# Mutations in a nanobody designed against a Colwellia DUF4426 domain-containing protein

Target, a DUF4426 domain-containing protein from Colwellia (possibly a single domain of it): MKYITAIVFSFLSLNVIAEDGLVTQFVITKTIKISEESETRQIYNNAVLVNFNDVHSIDFKGQYTFKITTRTDDFKKVNLLINLKDISTGKPYYVGGHAMDLTVGDSASFELNHSNTNITYSVQLDTSYGKLP

Starting nanobody (VHH): QVQLQESGGGLVQPGGSLRLSCAASGTTIRDRAMGWYRQAPGKERELVASIFYLDFTRYAESVEGRFTISRDNVKNTLYLQMNSLKPEDTAMYYCRDKLSGSWGQGTQVTVSS

This is the structural model for those sequences.
Amino acid sequence: MKYITAIVFSFLSLNVIAEDGLVTQFVITKTIKISEESETRQIYNNAVLVNFNDVHSIDFKGQYTFKITTRTDDFKKVNLLINLKDISTGKPYYVGGHAMDLTVGDSASFELNHSNTNITYSVQLDTSYGKLP
Amino acid sequence: QVQLQESGGGLVQPGGSLRLSCAASGTTIRDRAMGWYRQAPGKERELVASIFYLDFTRYAESVEGRFTISRDNVKNTLYLQMNSLKPEDTAMYYCRDKLSGSWGQGTQVTVSS
Repeated sequence: MKYITAIVFSFLSLNVIAEDGLVTQFVITKTIKISEESETRQIYNNAVLVNFNDVHSIDFKGQYTFKITTRTDDFKKVNLLINLKDISTGKPYYVGGHAMDLTVGDSASFELNHSNTNITYSVQLDTSYGKLP
Repeated sequence: QVQLQESGGGLVQPGGSLRLSCAASGTTIRDRAMGWYRQAPGKERELVASIFYLDFTRYAESVEGRFTISRDNVKNTLYLQMNSLKPEDTAMYYCRDKLSGSWGQGTQVTVSS
């Protein structure tokens, strides 16, 4: 009895590599502790579309400089390095950086440590593919 | 262990509406990154809509203005309201927890005249 050959397609398509970039949507929450029982929160939401294996630095006027560095061999598992500068106070300062490994489509959250104990920055991050212009 | 169960798919005429549901267990979905994806035969699975921290949303260009993602945090259920459906919306629709990477089993939506 001869077997019937079946064609099996891998769902991990390589065409995403050539035409797609990384969309990174983020929320930055700046928490300022005013007293033991009082704080304010400043929330900033935006998104960027970036090339893989590249460095992008985007100024969100009067708020943040968001720098994202991506490294990947397969355009699915990506090493991301996020660097954040707060430019809201008239004297820009480096908040911190965070490196992570994720699969495109994942989300992540992290806090950026800063020596100022009354201000905390948290970042919520979500990723997807997007078409490059 | 996160488990996701989709429902609400079916056959509908062009111009019609459906609401998909995704019941979640093993996590609470409040403020959690969640998404609806779809896969048509012979095509790659694609993001349709996502809901993110503080209920910020994003939509694929092809569904913007027609689809609405939402959630009921009491029922721990994610929704996709699909209006003005077109034949090209025909696909298997999947719910995803974007933090754990877990998928549901999918629900079929077929838009046919």

The site comprises the target's strand residues V23, Q25, V27, T29, I43, N45, S107, Q124 and D126 to S128, with the loop from V104 to D106. In the starting design, CDR2 lies against the patch around target V27 and I43, while CDR3 presents positive charges to target D106 and D126. Numbering is sequential along each chain and follows no antibody scheme. All structures and binding outcomes here are computational predictions, not measurements. Each variant is built on, and compared with, the current lead, meaning the best design up to that point.

## S50Y

S50Y is predicted to diminish binding sharply. In CDR2 of the starting design, S50 only grazes target D126, and with tyrosine no reliable complex is obtained. A large aromatic ring may not fit at this position.

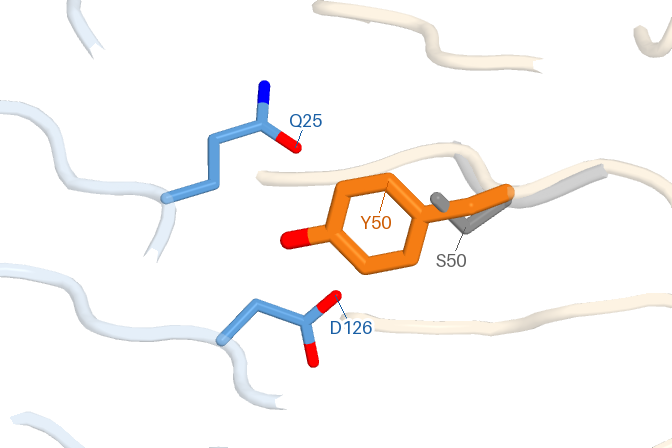
S50Y overlaid on the starting pose near target Q25 and D126, with the old side chain gray, the new one orange and target residues blue. These views use one predicted model apiece and draw its polar contacts as dashes; only those that persist from model to model count as bonds in the text.

## F52L

With F52L, predicted affinity is higher. The CDR2 phenylalanine rests on target Q25, F26, V27, Q124, L125 and D126, of which leucine retains Q25, V27 and D126. Elsewhere, binder D31 and Y53 gain backbone hydrogen bonds to target Q124, and binder F56 reaches target I43. The smaller hydrophobic side chain may let its neighbors settle closer to the strands. This variant becomes the current lead.

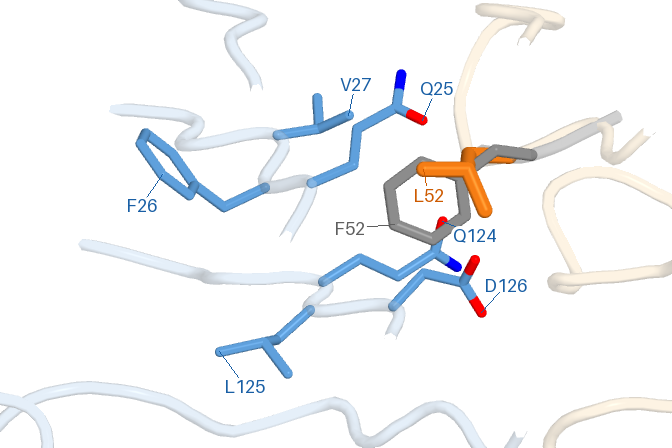
F52L with target Q25 to V27 and Q124 to D126.

## R96V

R96V is predicted to be roughly neutral. R96, in CDR3, forms a salt bridge with target D106, whereas valine makes no persistent contact. The arginine's net contribution therefore seems small, perhaps because removing water from the paired charges offsets their attraction. The current lead keeps R96.

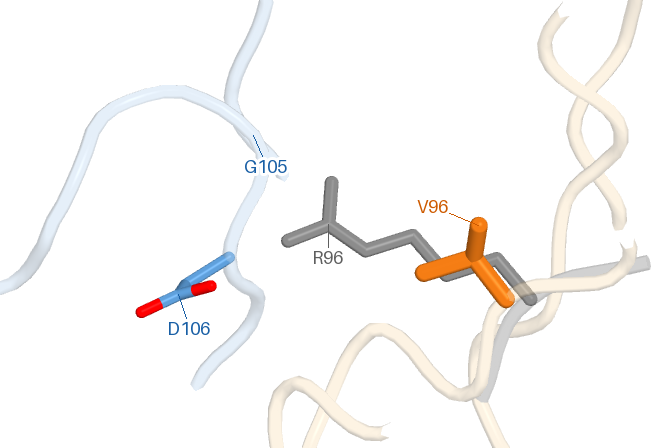
R96V beside target G105 and D106.

## K98L

The K98L variant is expected to be a much weaker binder. K98, in CDR3, lies against target D126 and forms a salt bridge with it. It also hydrogen-bonds to the backbone of target G105 and, through its own backbone, to target S107. Leucine yields no dependable binding mode, plausibly because it lacks the charged amino group that pairs with D126 and G105.

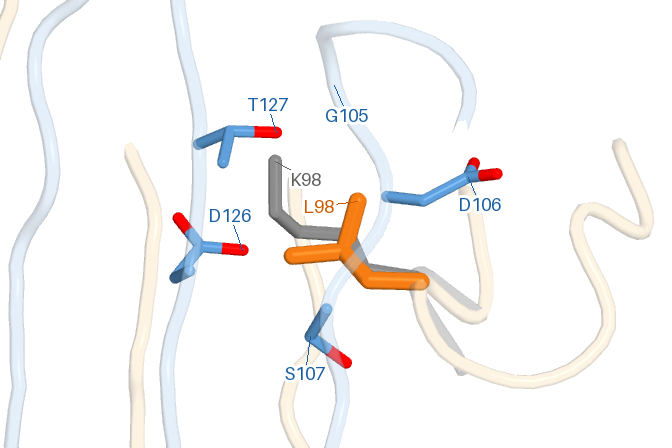
K98L overlaid on the earlier pose, with target G105 to S107, D126 and T127.

## F56W

F56W is predicted to be strongly deleterious. In CDR2, F56 covers target V27, I43 and N45, a partly nonpolar surface suited to a phenyl ring. Tryptophan is also aromatic, yet the variant cannot be placed on the target with confidence. Its larger ring system may exceed the available space.

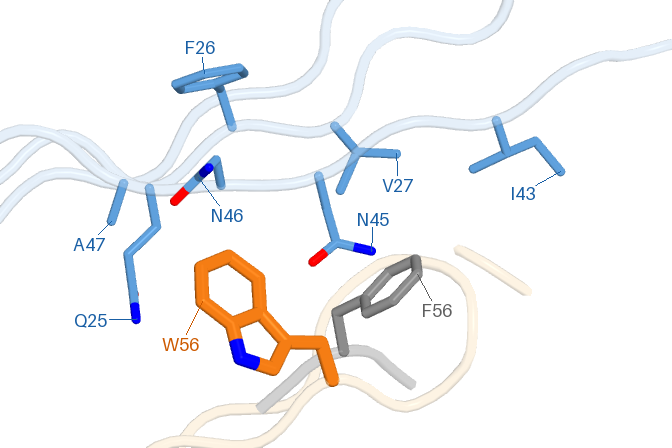
F56W with nearby target residues, including V27, I43 and N45.

## K98S

Predicted affinity is far lower with K98S. Serine is polar, but it is uncharged and probably too short to reach target D126 and G105 as lysine does. No well-defined complex emerges, suggesting that polarity alone is insufficient here.

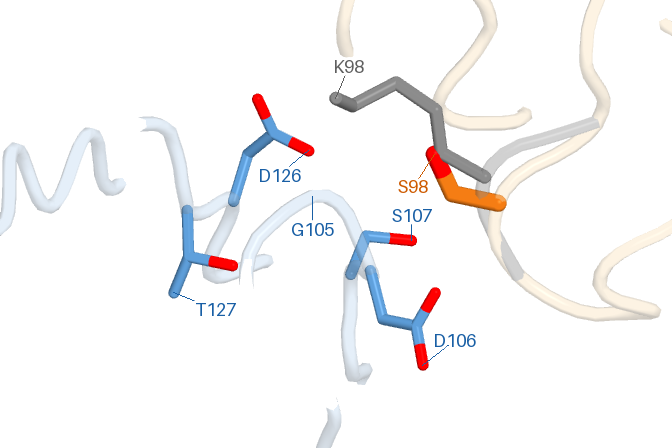
K98S superimposed on the earlier pose, with target G105 to S107, D126 and T127.

## L54K

L54K is expected to reduce affinity greatly. L54, in CDR2, makes a hydrophobic contact with target I43, and the lysine variant has no reliable bound orientation. Placing a charge against this nonpolar side chain is probably costly, even though the original contact is limited.

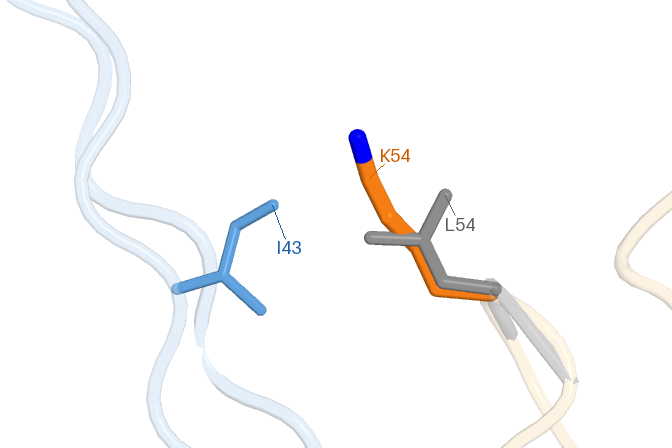
L54K overlaid on the earlier pose beside target I43.

## S50D

S50D is predicted to be highly deleterious. In the current lead, S50 sits at the margin of target Q25 and D126, while aspartate leaves the binding mode unresolved. Repulsion from D126 may contribute. Together with the tyrosine result, this suggests that the position favors a small, uncharged residue.

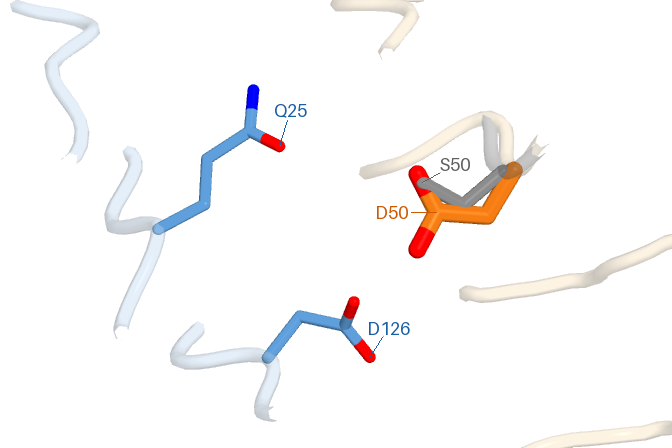
S50D superimposed on the earlier pose near target Q25 and D126.

## L99V

L99V is predicted to boost binding. L99, in CDR3, makes a backbone hydrogen bond to target S107, which valine only brushes. The adjacent binder residue K98 loses a hydrogen bond to S107 but keeps its backbone-to-backbone pairing there, and gains a bond to the backbone of target T127. The shorter, β-branched valine may shift the loop and seat K98 better, although the contacts alone do not establish this. F52L+L99V becomes the current lead.

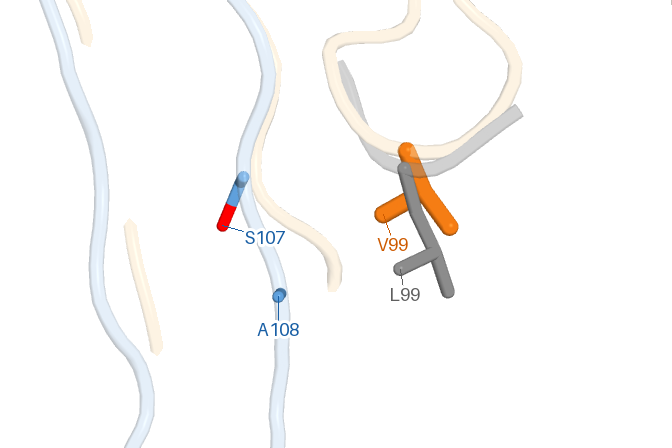
L99V beside target S107 and A108.

## Y53W

With Y53W, predicted affinity is much lower. Y53, in CDR2, rests on target V27 and makes a backbone hydrogen bond to target Q124. Tryptophan keeps both interactions and also presses against Q124. Binder R58 gains contact with target V23, while binder D31, in CDR1, loses its backbone hydrogen bond to Q124. The bulkier ring may displace D31, but these modest changes do not readily explain so large an effect.

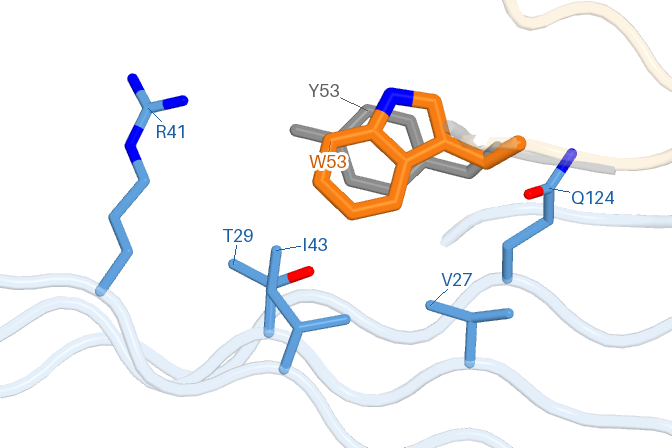
Y53W with target V27, T29, R41, I43 and Q124.

## F56L

F56L is expected to give a far weaker binder. Phenylalanine spans target V27, I43 and N45, whereas leucine produces no trustworthy complex. Since tryptophan is also disfavored, the size and flat shape of the phenyl ring seem to matter beyond its hydrophobicity.

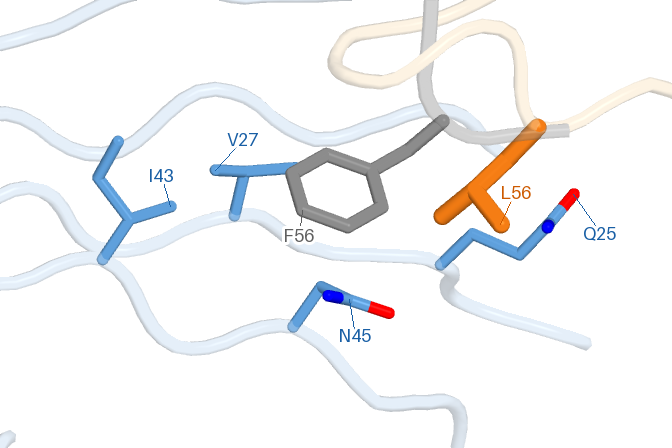
F56L with target Q25, V27, I43 and N45.

## K98L, repeated

On the F52L+L99V background, K98L is again predicted to diminish binding severely. The lysine now hydrogen-bonds to the backbones of both target G105 and T127 while pairing with D126. A leucine side chain can do none of this, and the variant again lacks a credible placement.

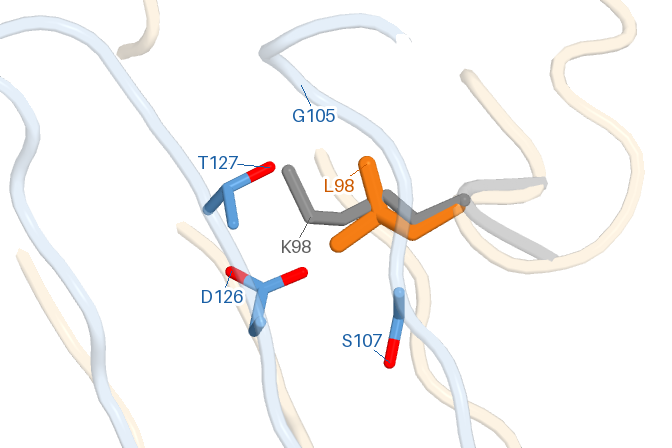
K98L overlaid on the earlier pose, with target G105, S107, D126 and T127.

## K98N

K98N is expected to reduce affinity drastically. Asparagine can donate hydrogen bonds, but it cannot replace the salt bridge to target D126, and the bound arrangement becomes uncertain. The leucine, serine and asparagine results together point to a need for lysine's charge, its reach, or both.

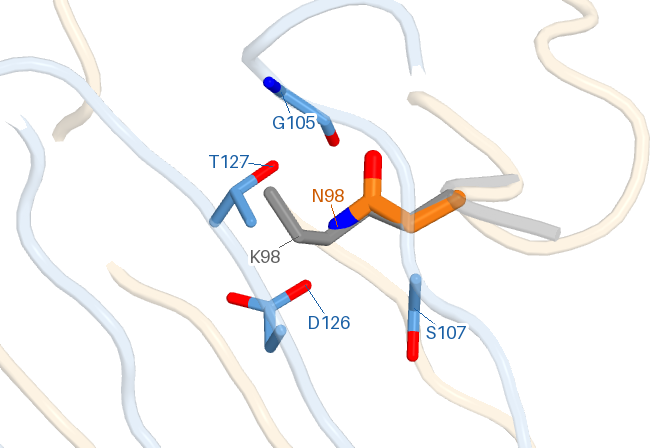
K98N superimposed on the earlier pose, with target G105, S107, D126 and T127.

## R96K

R96K is expected to enhance affinity. In the current lead, arginine pairs with target D106 and simply rests against target G105. Lysine preserves the salt bridge and hydrogen-bonds to the G105 backbone. Because valine is predicted to be neutral here, the gain probably reflects a better fit of lysine's compact amino group to this loop, more than charge alone. The mutation is carried into the current lead.

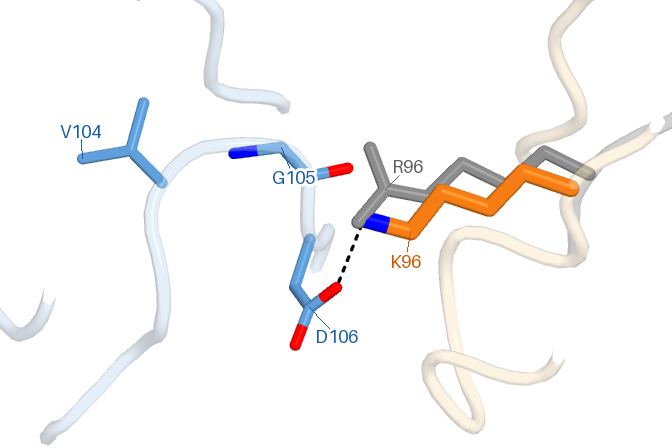
R96K with target V104, G105 and D106.

## F56S

Predicted affinity is much lower for F56S. Serine removes the ring that covers target V27, I43 and N45, and no convincing complex results. A small polar side chain presumably leaves this surface unfilled, consistent with the narrow shape preference suggested by tryptophan and leucine.

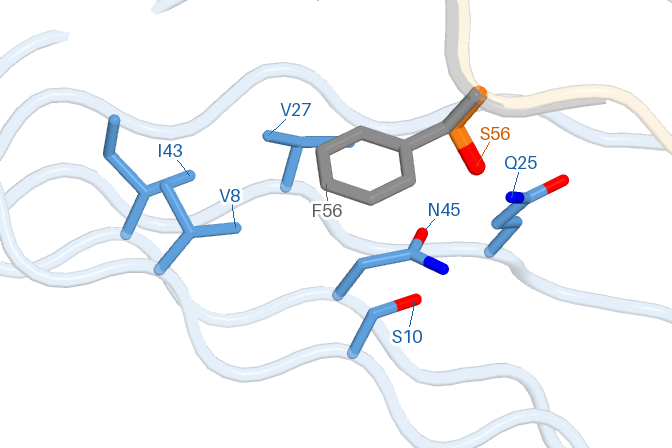
F56S overlaid on the earlier pose, with target residues including V27, I43 and N45.

## R58H

R58H is predicted to be strongly deleterious. In the current lead, R58 extends from CDR2 to lie against target V23 and hydrogen-bond to target S128. Histidine only skims target V23 and Q25 and loses the hydrogen bond, probably because it is too short. A new contact between binder L52 and target Q124 does not compensate.

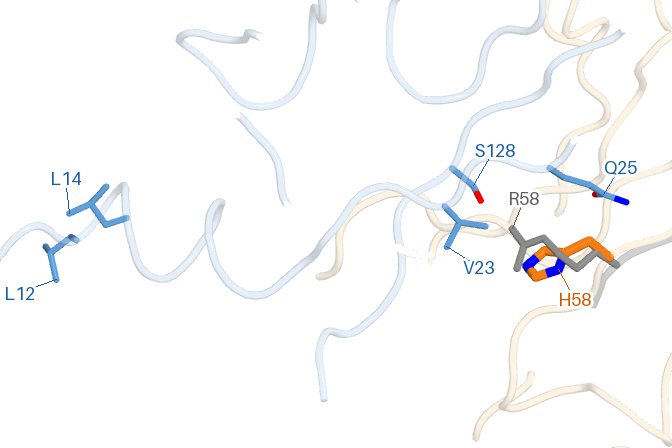
R58H with target residues including V23, Q25 and S128.

## R58G

R58G is predicted to diminish binding greatly. Glycine loses the interactions with target V23 and S128, leaving only a marginal contact with Q25. As with histidine, the likely cause is the absence of a long side chain ending in hydrogen-bond donors.

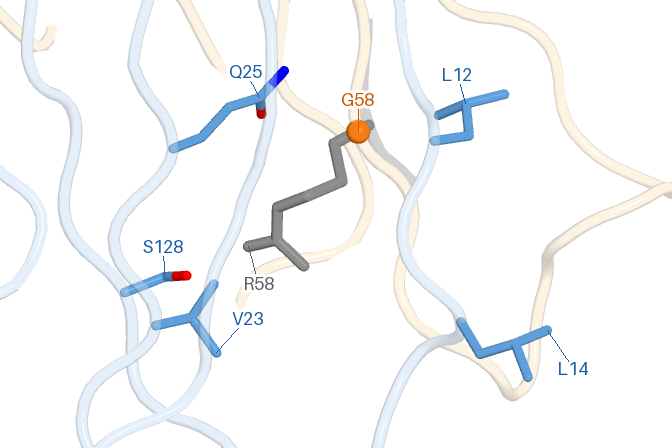
R58G with target residues including V23, Q25 and S128.

## Final design

The best design overall is F52L+L99V+R96K. Its predicted affinity is far higher than that of the starting nanobody, and its interface is modelled with confidence.

Final sequence: QVQLQESGGGLVQPGGSLRLSCAASGTTIRDRAMGWYRQAPGKERELVASILYLDFTRYAESVEGRFTISRDNVKNTLYLQMNSLKPEDTAMYYCKDKVSGSWGQGTQVTVSS

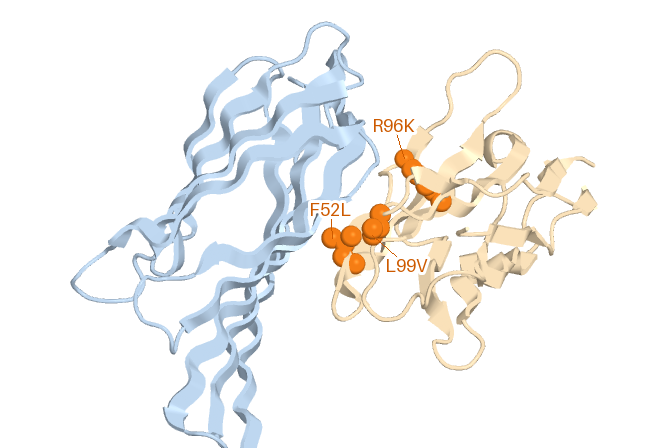
The final complex, with the target pale blue, the binder pale orange and side chains that differ from the start as orange spheres.

## What the target favors in a binder

The predictions favor a closely fitted hydrophobic CDR2 over the target strands: binder L52 on Q25, V27 and D126, Y53 on V27, L54 on I43, and F56 across V27, I43 and N45. Size preferences are local, since replacing phenylalanine with leucine is favored at binder position 52 and strongly disfavored at 56. Around this patch, binder D31 and Y53 make backbone hydrogen bonds to target Q124, and the long R58 side chain reaches target V23 and S128.

In CDR3, the predictions favor lysine at 98, where it links target D126 to the backbones of G105 and T127. Binder position 96 is more tolerant, with lysine the best residue tested against target G105 and D106, and valine is preferred to leucine at 99. The binder changes to avoid, by these predictions, are bulk or negative charge at 50, tryptophan at 53, positive charge at 54, larger or smaller residues at 56, shorter residues at 58, and uncharged residues at 98.